Biochemist: The target is the cysteine-rich CPCC protein from Gammaproteobacteria: MFLDMREESRTVECPCCGYICLKSGEYGEICQICYWEYDEEVEFRGTNPSVLNHGLTLIEARNNFDQFGACEERLVQYCLPPEARKEYKHVSET

The starting nanobody, numbered sequentially along its chain, is: QVQLVESGGGLVQAGGSLRLSCAASGSISNVYRIGWYRQAPGKQRELVAVITRFGLALYADSVEGRSTISSDNAKNTVYLQLSSLKPEDTAVYYCNAVIPDEDEPGGYDTYWGQGTQVTVSS

Predicted structure:
């Protein structure tokens, strides 16, 4: 079994952007692609506003990502640009 | 690069109050967020309260209504006031800051303090 050294620790899907880009998916982790922050309550309940994500629901954050390339428009400046995202797998890619 | 030092922990009776301080070695004006997490024995580390760069104070449900987070930017210090303390609040409290990397899109650095023990006796 061979590990890709560029992706060795990144095995967890970000629920907002769908890229497999998280190291652990635990408290304090922020997705580098869309800047969604791990929130256990949202992961469990789905549609509740996320305290850690400024009151956004996951549905809102996904729509923002589709529209702006970030979970929230004002965060675009922190996110990986689209051309750099090809280094990561997306859950839509089987 | 940034050091965070917590203080103000200790032993307190249930119903009491404590004020925790987190002193940063540099400016906190560029943080994405700064605040407090805690970890009780045998449990995962959990959010307590953070201040975001958008000027919002965010609180976990477990402490909302009995905690206040604030900052003194001139001193690069963040405070957490806890009141109506319960034995369930017993934990090591960690200061945490996230700072975006200005040179690498998507990059950020996370900083943790060494923690301060809070013990609430029944």
């Amino acid at each position: 079994m061979f590990l890709d050294m560029r992706e060795e620790s990144r095995t967890v899907e970000c629920p907002c952007c769908g890229y497999i880009c998280l190291k652990s998916g635990e408290y304090g982790e922020i997705c580098q692609i869309c800047y969604w922050e791990y929130d256990e309550e949202v992961e469990f309940r789905g549609t509740n506003p996320s305290v850690l994500n400024h009151g956004l629901t996951l549905i809102e954050a996904r729509n923002n990502f589709d529209q702006f390339g970030a979970c929230e428009e004002r965060l675009v400046q922190y996110c990986l640009p689209p051309e750099a995202r090809k280094e990561y797998k997306h859950v839509s890619e089987t | 690069q940034v050091q965070l030092v917590e203080s103000g922990g200790g032993l307190v009776q249930a119903g009491g109050s404590l004020r925790l301080s987190c002193a940063a070695s540099g400016s906190i004006s560029n943080v994405y967020r700064i605040g407090w997490y805690r970890q009780a024995p045998g449990k995962q580390r959990e959010l307590v309260a953070v201040i975001t760069r958008f000027g919002l104070a965010l609180y976990a449900d477990s402490v909302e209504g009995r905690s206040t987070i604030s900052s003194d930017n001139a001193k690069n210090t963040v405070y957490l006031q806890l009141s109506s303390l319960k034995p369930e609040d017993t934990a090591v409290y960690y200061c945490n800051a996230v700072i975006p990397d200005e040179d690498e899109p998507g990059g950020y650095d996370t900083y943790w303090g060494q923690g301060t023990q809070v013990t609430v006796s029944s």

Structural biologist: All structures and binding outcomes here come from computed models, with nothing measured.

Biochemist: The first round is R53->Y in the binder's CDR2, where arginine hydrogen-bonds to and rests against target Y78. What happens?

Structural biologist: Predicted affinity is higher, so this becomes the parent sequence. Tyrosine contacts target L75 and Y78 and hydrogen-bonds to the backbone of target R74. An uncharged side chain probably suits this nonpolar patch better.

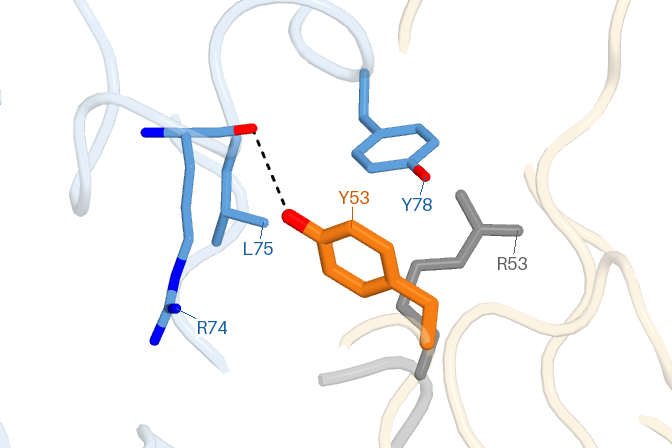
R53->Y beside target R74, L75 and Y78, with the old side chain gray, the new one orange and target residues blue. Dashes in these pictures mark polar contacts in a single prediction; the text follows the consensus of the predictions, so the two can differ.

Biochemist: What about Y108->V in CDR3? That tyrosine lies against target I30 and hydrogen-bonds to its backbone.

Structural biologist: Predicted affinity is much lower, and the parent stays. Valine touches target I30 and Y35 but cannot make the hydrogen bond, while binder Y32 and R45 lose contacts too. Tyrosine's reach and hydroxyl likely help anchor the loop.

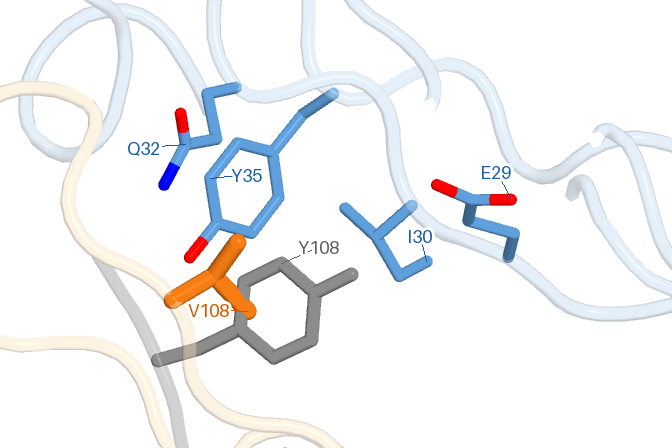
Y108->V with target E29, I30, Q32 and Y35.

Biochemist: Next is L56->E/L58->Y in CDR2. Binder L56 has no consistent contact, and L58 touches target H54.

Structural biologist: The pair gives higher predicted affinity and is carried forward. E56 forms a salt bridge with target R74, and Y58 keeps the contact with target H54. Either the charge pairing or the broader ring could help, but their effects can't be separated.

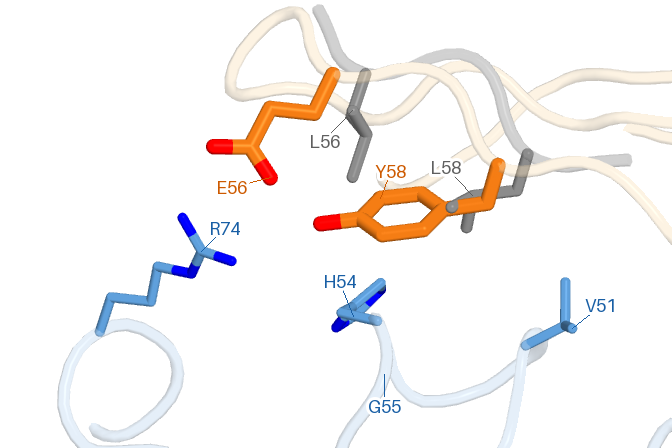
L56->E/L58->Y near target V51, H54, G55 and R74.

Biochemist: And G107->W in CDR3, where glycine only grazes target Q32 and Y35?

Structural biologist: Predicted affinity is higher, and tryptophan joins the parent sequence. It rests on target Q32, and binder Y108 gains contact with target Y35. The added buried surface seems to outweigh losing binder E56's salt bridge and binder P105's packing against target P81.

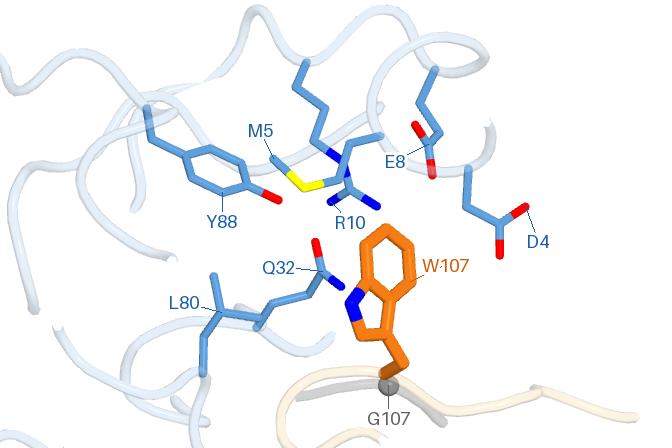
G107->W with nearby target residues including R10, Q32, L80 and Y88.

Biochemist: How does Y53->I/D109->N fare? Binder Y53 contacts target R74, L75 and Y78, while D109 in CDR3 has no regular partner.

Structural biologist: Predicted affinity is about the same, so neither change is kept. Isoleucine only brushes target Y78, and N109 stays unengaged. Binder F54 trades target H54 for L75, and the E56 salt bridge returns, which may compensate.

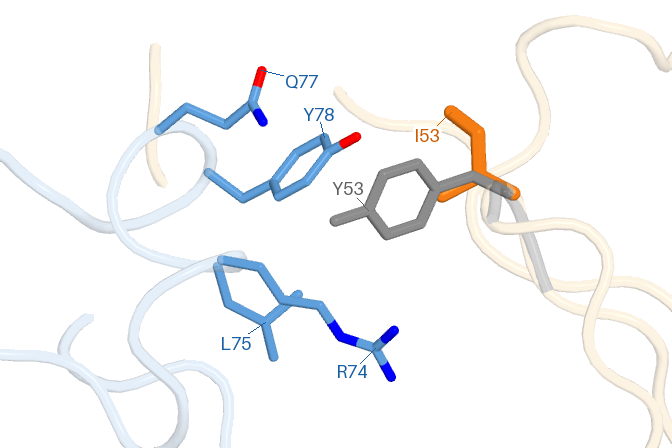
Y53->I beside target R74, L75, Q77 and Y78.

Biochemist: Take Y58->W/V98->K. Binder Y58 sits against target H54, and V98 in CDR3 against target I30.

Structural biologist: This round's predicted affinity is lower, and the parent stands. Tryptophan touches target H54 and G55. Lysine contacts target I30 and takes over the hydrogen bond that binder R33 made to target G28's backbone. A positive charge near R33 may be unwelcome, though the tryptophan could also be responsible.

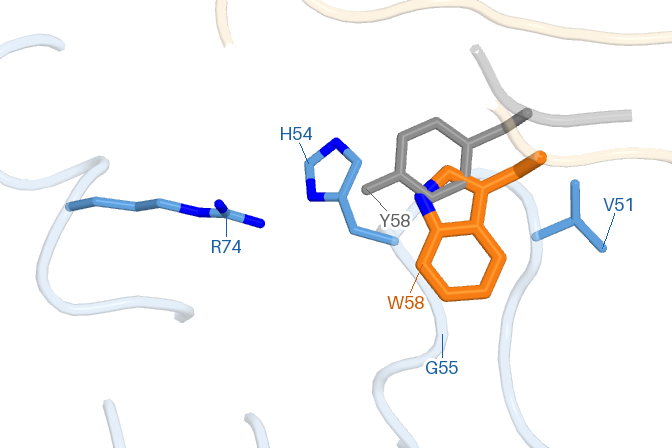
Y58->W near target V51, H54, G55 and R74.

Biochemist: What of Y32->R/F54->L? Binder Y32 in CDR1 nestles among target I30, Y35, L75 and Y78, and F54 in CDR2 meets target H54 and R74.

Structural biologist: Predicted affinity is far lower, and the pair is dropped. The variant has no reliable modelled placement, so its contacts can't be read. Removing both rings plausibly strips out the interface's nonpolar core.

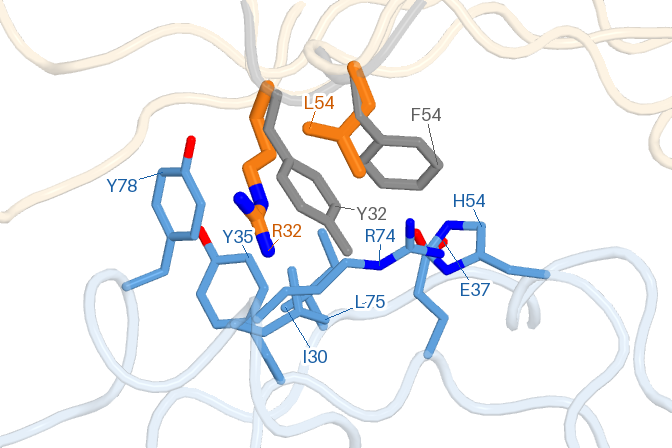
Y32->R/F54->L overlaid on the parent's pose, with target residues including I30, Y35, H54 and L75.

Biochemist: And D109->N alone, at that CDR3 position without a regular partner?

Structural biologist: Predicted affinity is essentially unchanged, so the parent remains. Asparagine finds no lasting contact either, suggesting this charge matters little.

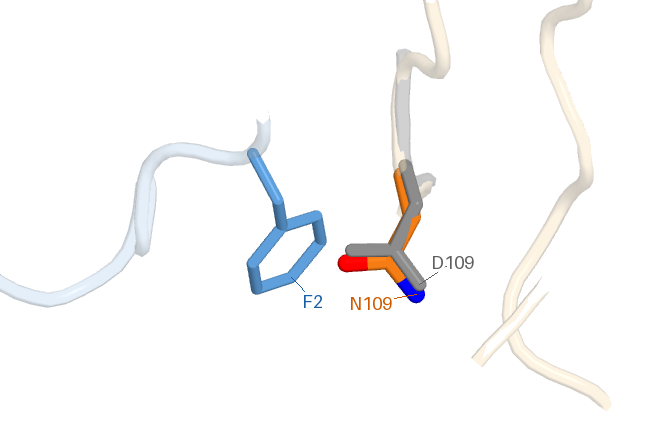
D109->N with target F2.

Biochemist: Then comes P105->A in CDR3. The proline skims the target from Q77 to P81.

Structural biologist: The parent is retained, with predicted affinity about level. Alanine skims the same stretch, so proline's ring appears dispensable.

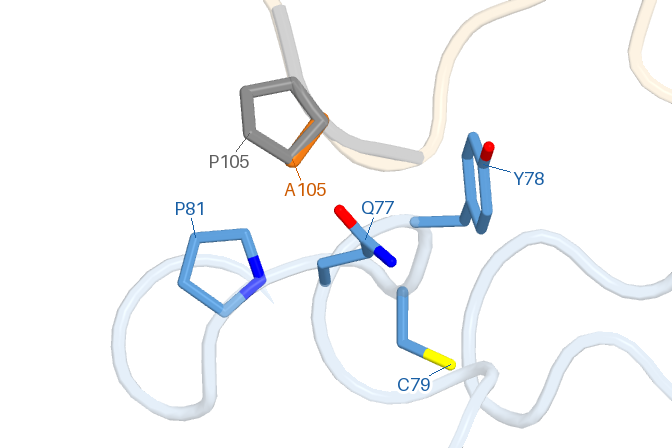
P105->A near target Q77, Y78, C79 and P81.

Biochemist: Next door is G106->Q. This glycine's backbone hydrogen-bonds to target Q32 and to the backbone of target Y78.

Structural biologist: Predicted affinity is lower, and glycine stays. Glutamine preserves both bonds and adds packing against target Q32 and L80, so its contacts don't explain the decline. Perhaps the loop needs a backbone shape that glycine adopts more easily.

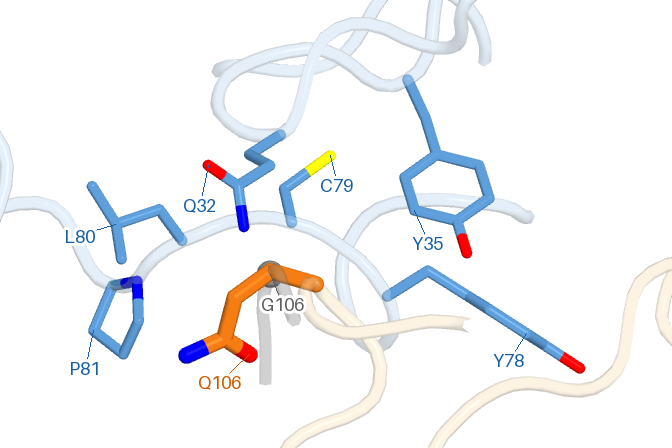
G106->Q among target Q32, Y35, Y78 and L80.

Biochemist: What about Y53->F? The binder's tyrosine lies on target L75 and Y78 and hydrogen-bonds to target R74's backbone.

Structural biologist: There is no appreciable shift in predicted affinity, and tyrosine remains. Phenylalanine keeps the packing without the hydrogen bond. Together with the isoleucine variant, that suggests nonpolar character matters more here than the hydroxyl.

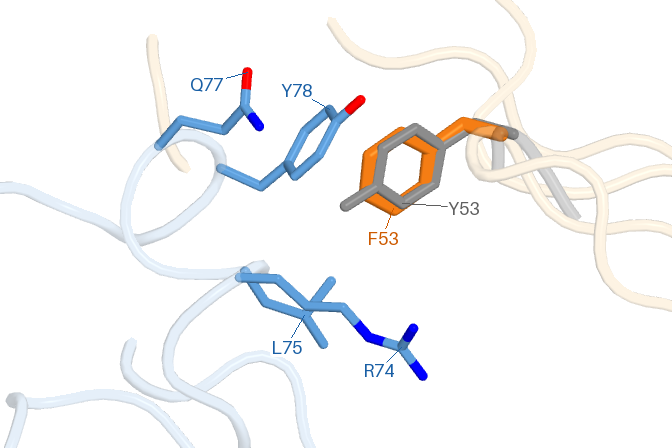
Y53->F beside target R74, L75, Q77 and Y78.

Biochemist: How about V98->R, replacing the binder's valine against target I30?

Structural biologist: Predicted affinity is much lower, so valine stays. Arginine leaves target I30, forms a salt bridge with target E37, and replaces binder R33 at target G28's backbone. As with lysine, a long, positive side chain may fit poorly in a compact nonpolar site near another arginine.

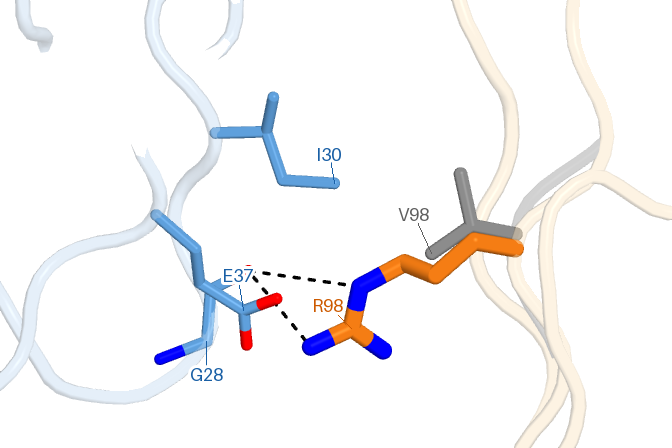
V98->R with target G28, I30 and E37.

Biochemist: And Y59->F in CDR2, where tyrosine has only glancing contact with target V51?

Structural biologist: Predicted affinity holds steady, as does the parent sequence. Phenylalanine is equally peripheral. Binder R33 loses its bond to target G28 here too, so that loss alone probably doesn't explain the results at position 98.

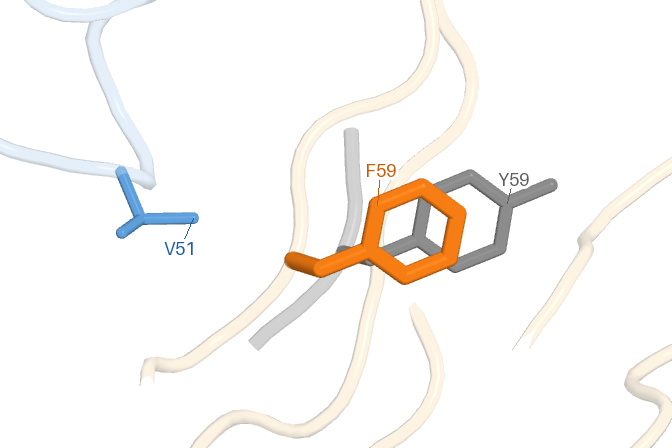
Y59->F near target V51.

Biochemist: Consider Y32->R/Y53->Q. Both binder tyrosines touch target L75 and Y78. Y32 also meets target I30 and Y35, and Y53 bonds to target R74's backbone.

Structural biologist: Far lower predicted affinity leaves the parent in place. The binder shifts, with R32 touching target I30, pairing with target E37 and hydrogen-bonding to target L52's backbone. Q53 hardly reaches target L75 and Y78. The new polar contacts apparently can't replace the lost packing, though neither change is isolated.

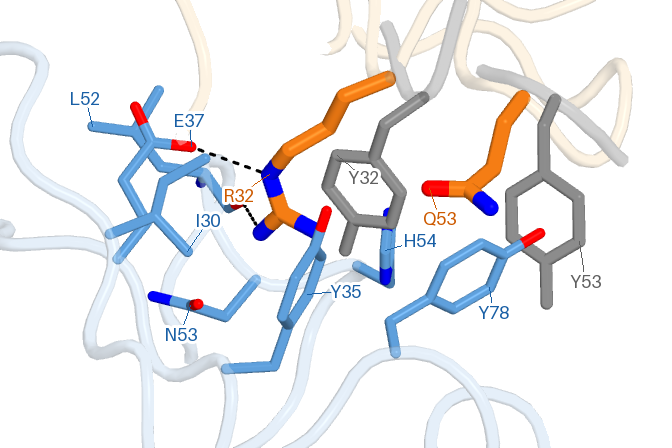
Y32->R/Y53->Q with target residues including I30, Y35, E37, L52 and Y78.

Biochemist: What does R33->Y/Y58->W do? Binder R33 in CDR1 forms a salt bridge with target E37 and bonds to target G28's backbone, while Y58 rests on target H54.

Structural biologist: Predicted affinity is much lower, and the pair is set aside. No trustworthy binding arrangement emerges. Leaving target E37 without its charged partner is a plausible cause, but W58 may contribute.

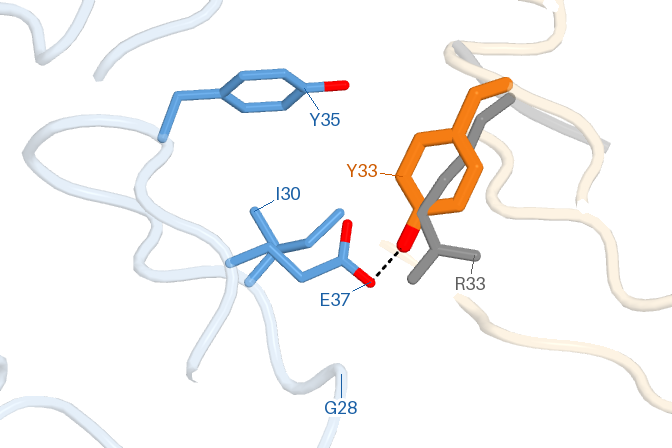
R33->Y with target G28, I30, Y35 and E37.

Biochemist: And Y32->N/F54->L? Again, binder Y32 contacts target I30, Y35, L75 and Y78, and F54 contacts target H54 and R74.

Structural biologist: Here predicted affinity is far lower, and the parent is kept. The model can't place this variant with confidence. Since asparagine is neutral, the earlier decline probably involves more than arginine's charge, although both variants also lose binder F54.

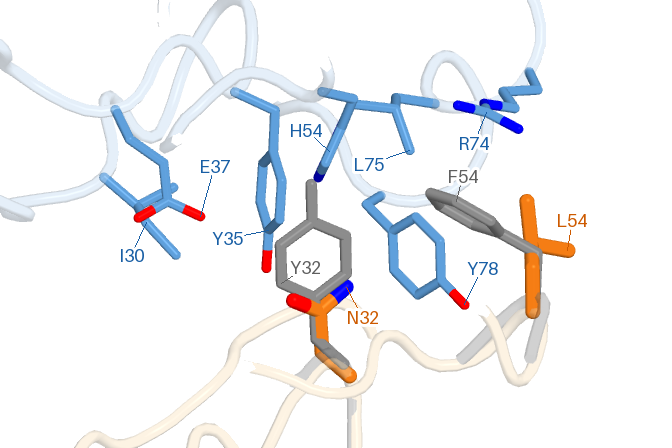
Y32->N/F54->L overlaid on the parent's pose, with target residues including I30, Y35, H54 and L75.

Biochemist: Which design is best overall?

Structural biologist: The one carrying R53->Y/L56->E/L58->Y/G107->W, with a confidently modelled interface and much higher predicted affinity than the start: QVQLVESGGGLVQAGGSLRLSCAASGSISNVYRIGWYRQAPGKQRELVAVITYFGEAYYADSVEGRSTISSDNAKNTVYLQLSSLKPEDTAVYYCNAVIPDEDEPGWYDTYWGQGTQVTVSS

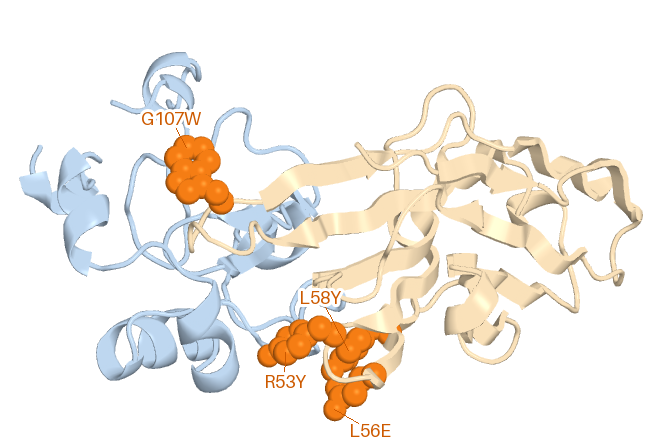
The whole final complex, with the target pale blue, the binder pale orange and the changed side chains as orange spheres.

Biochemist: So what does this target want from a binder?

Structural biologist: The predictions favor nonpolar, mostly aromatic cover for target I30, Y35, L75 and Y78, supplied by binder Y32, V98, P100, Y108 and tyrosine or phenylalanine at 53. Binder F54 and Y58 flank target H54, W107 covers target Q32, and framework Y37 and L47 meet target Y27.

They also favor keeping binder R33 paired with target E37, tyrosine at 108 for its backbone hydrogen bond, and glycine at 106. Binder E56's salt bridge comes and goes, and positions 59, 105 and 109 tolerate the modest changes tried.

They argue against long, positive side chains at binder position 98 and against shrinking Y108. Polar replacements for binder Y32 and tryptophan at 58 also look risky, though these appear only alongside other changes.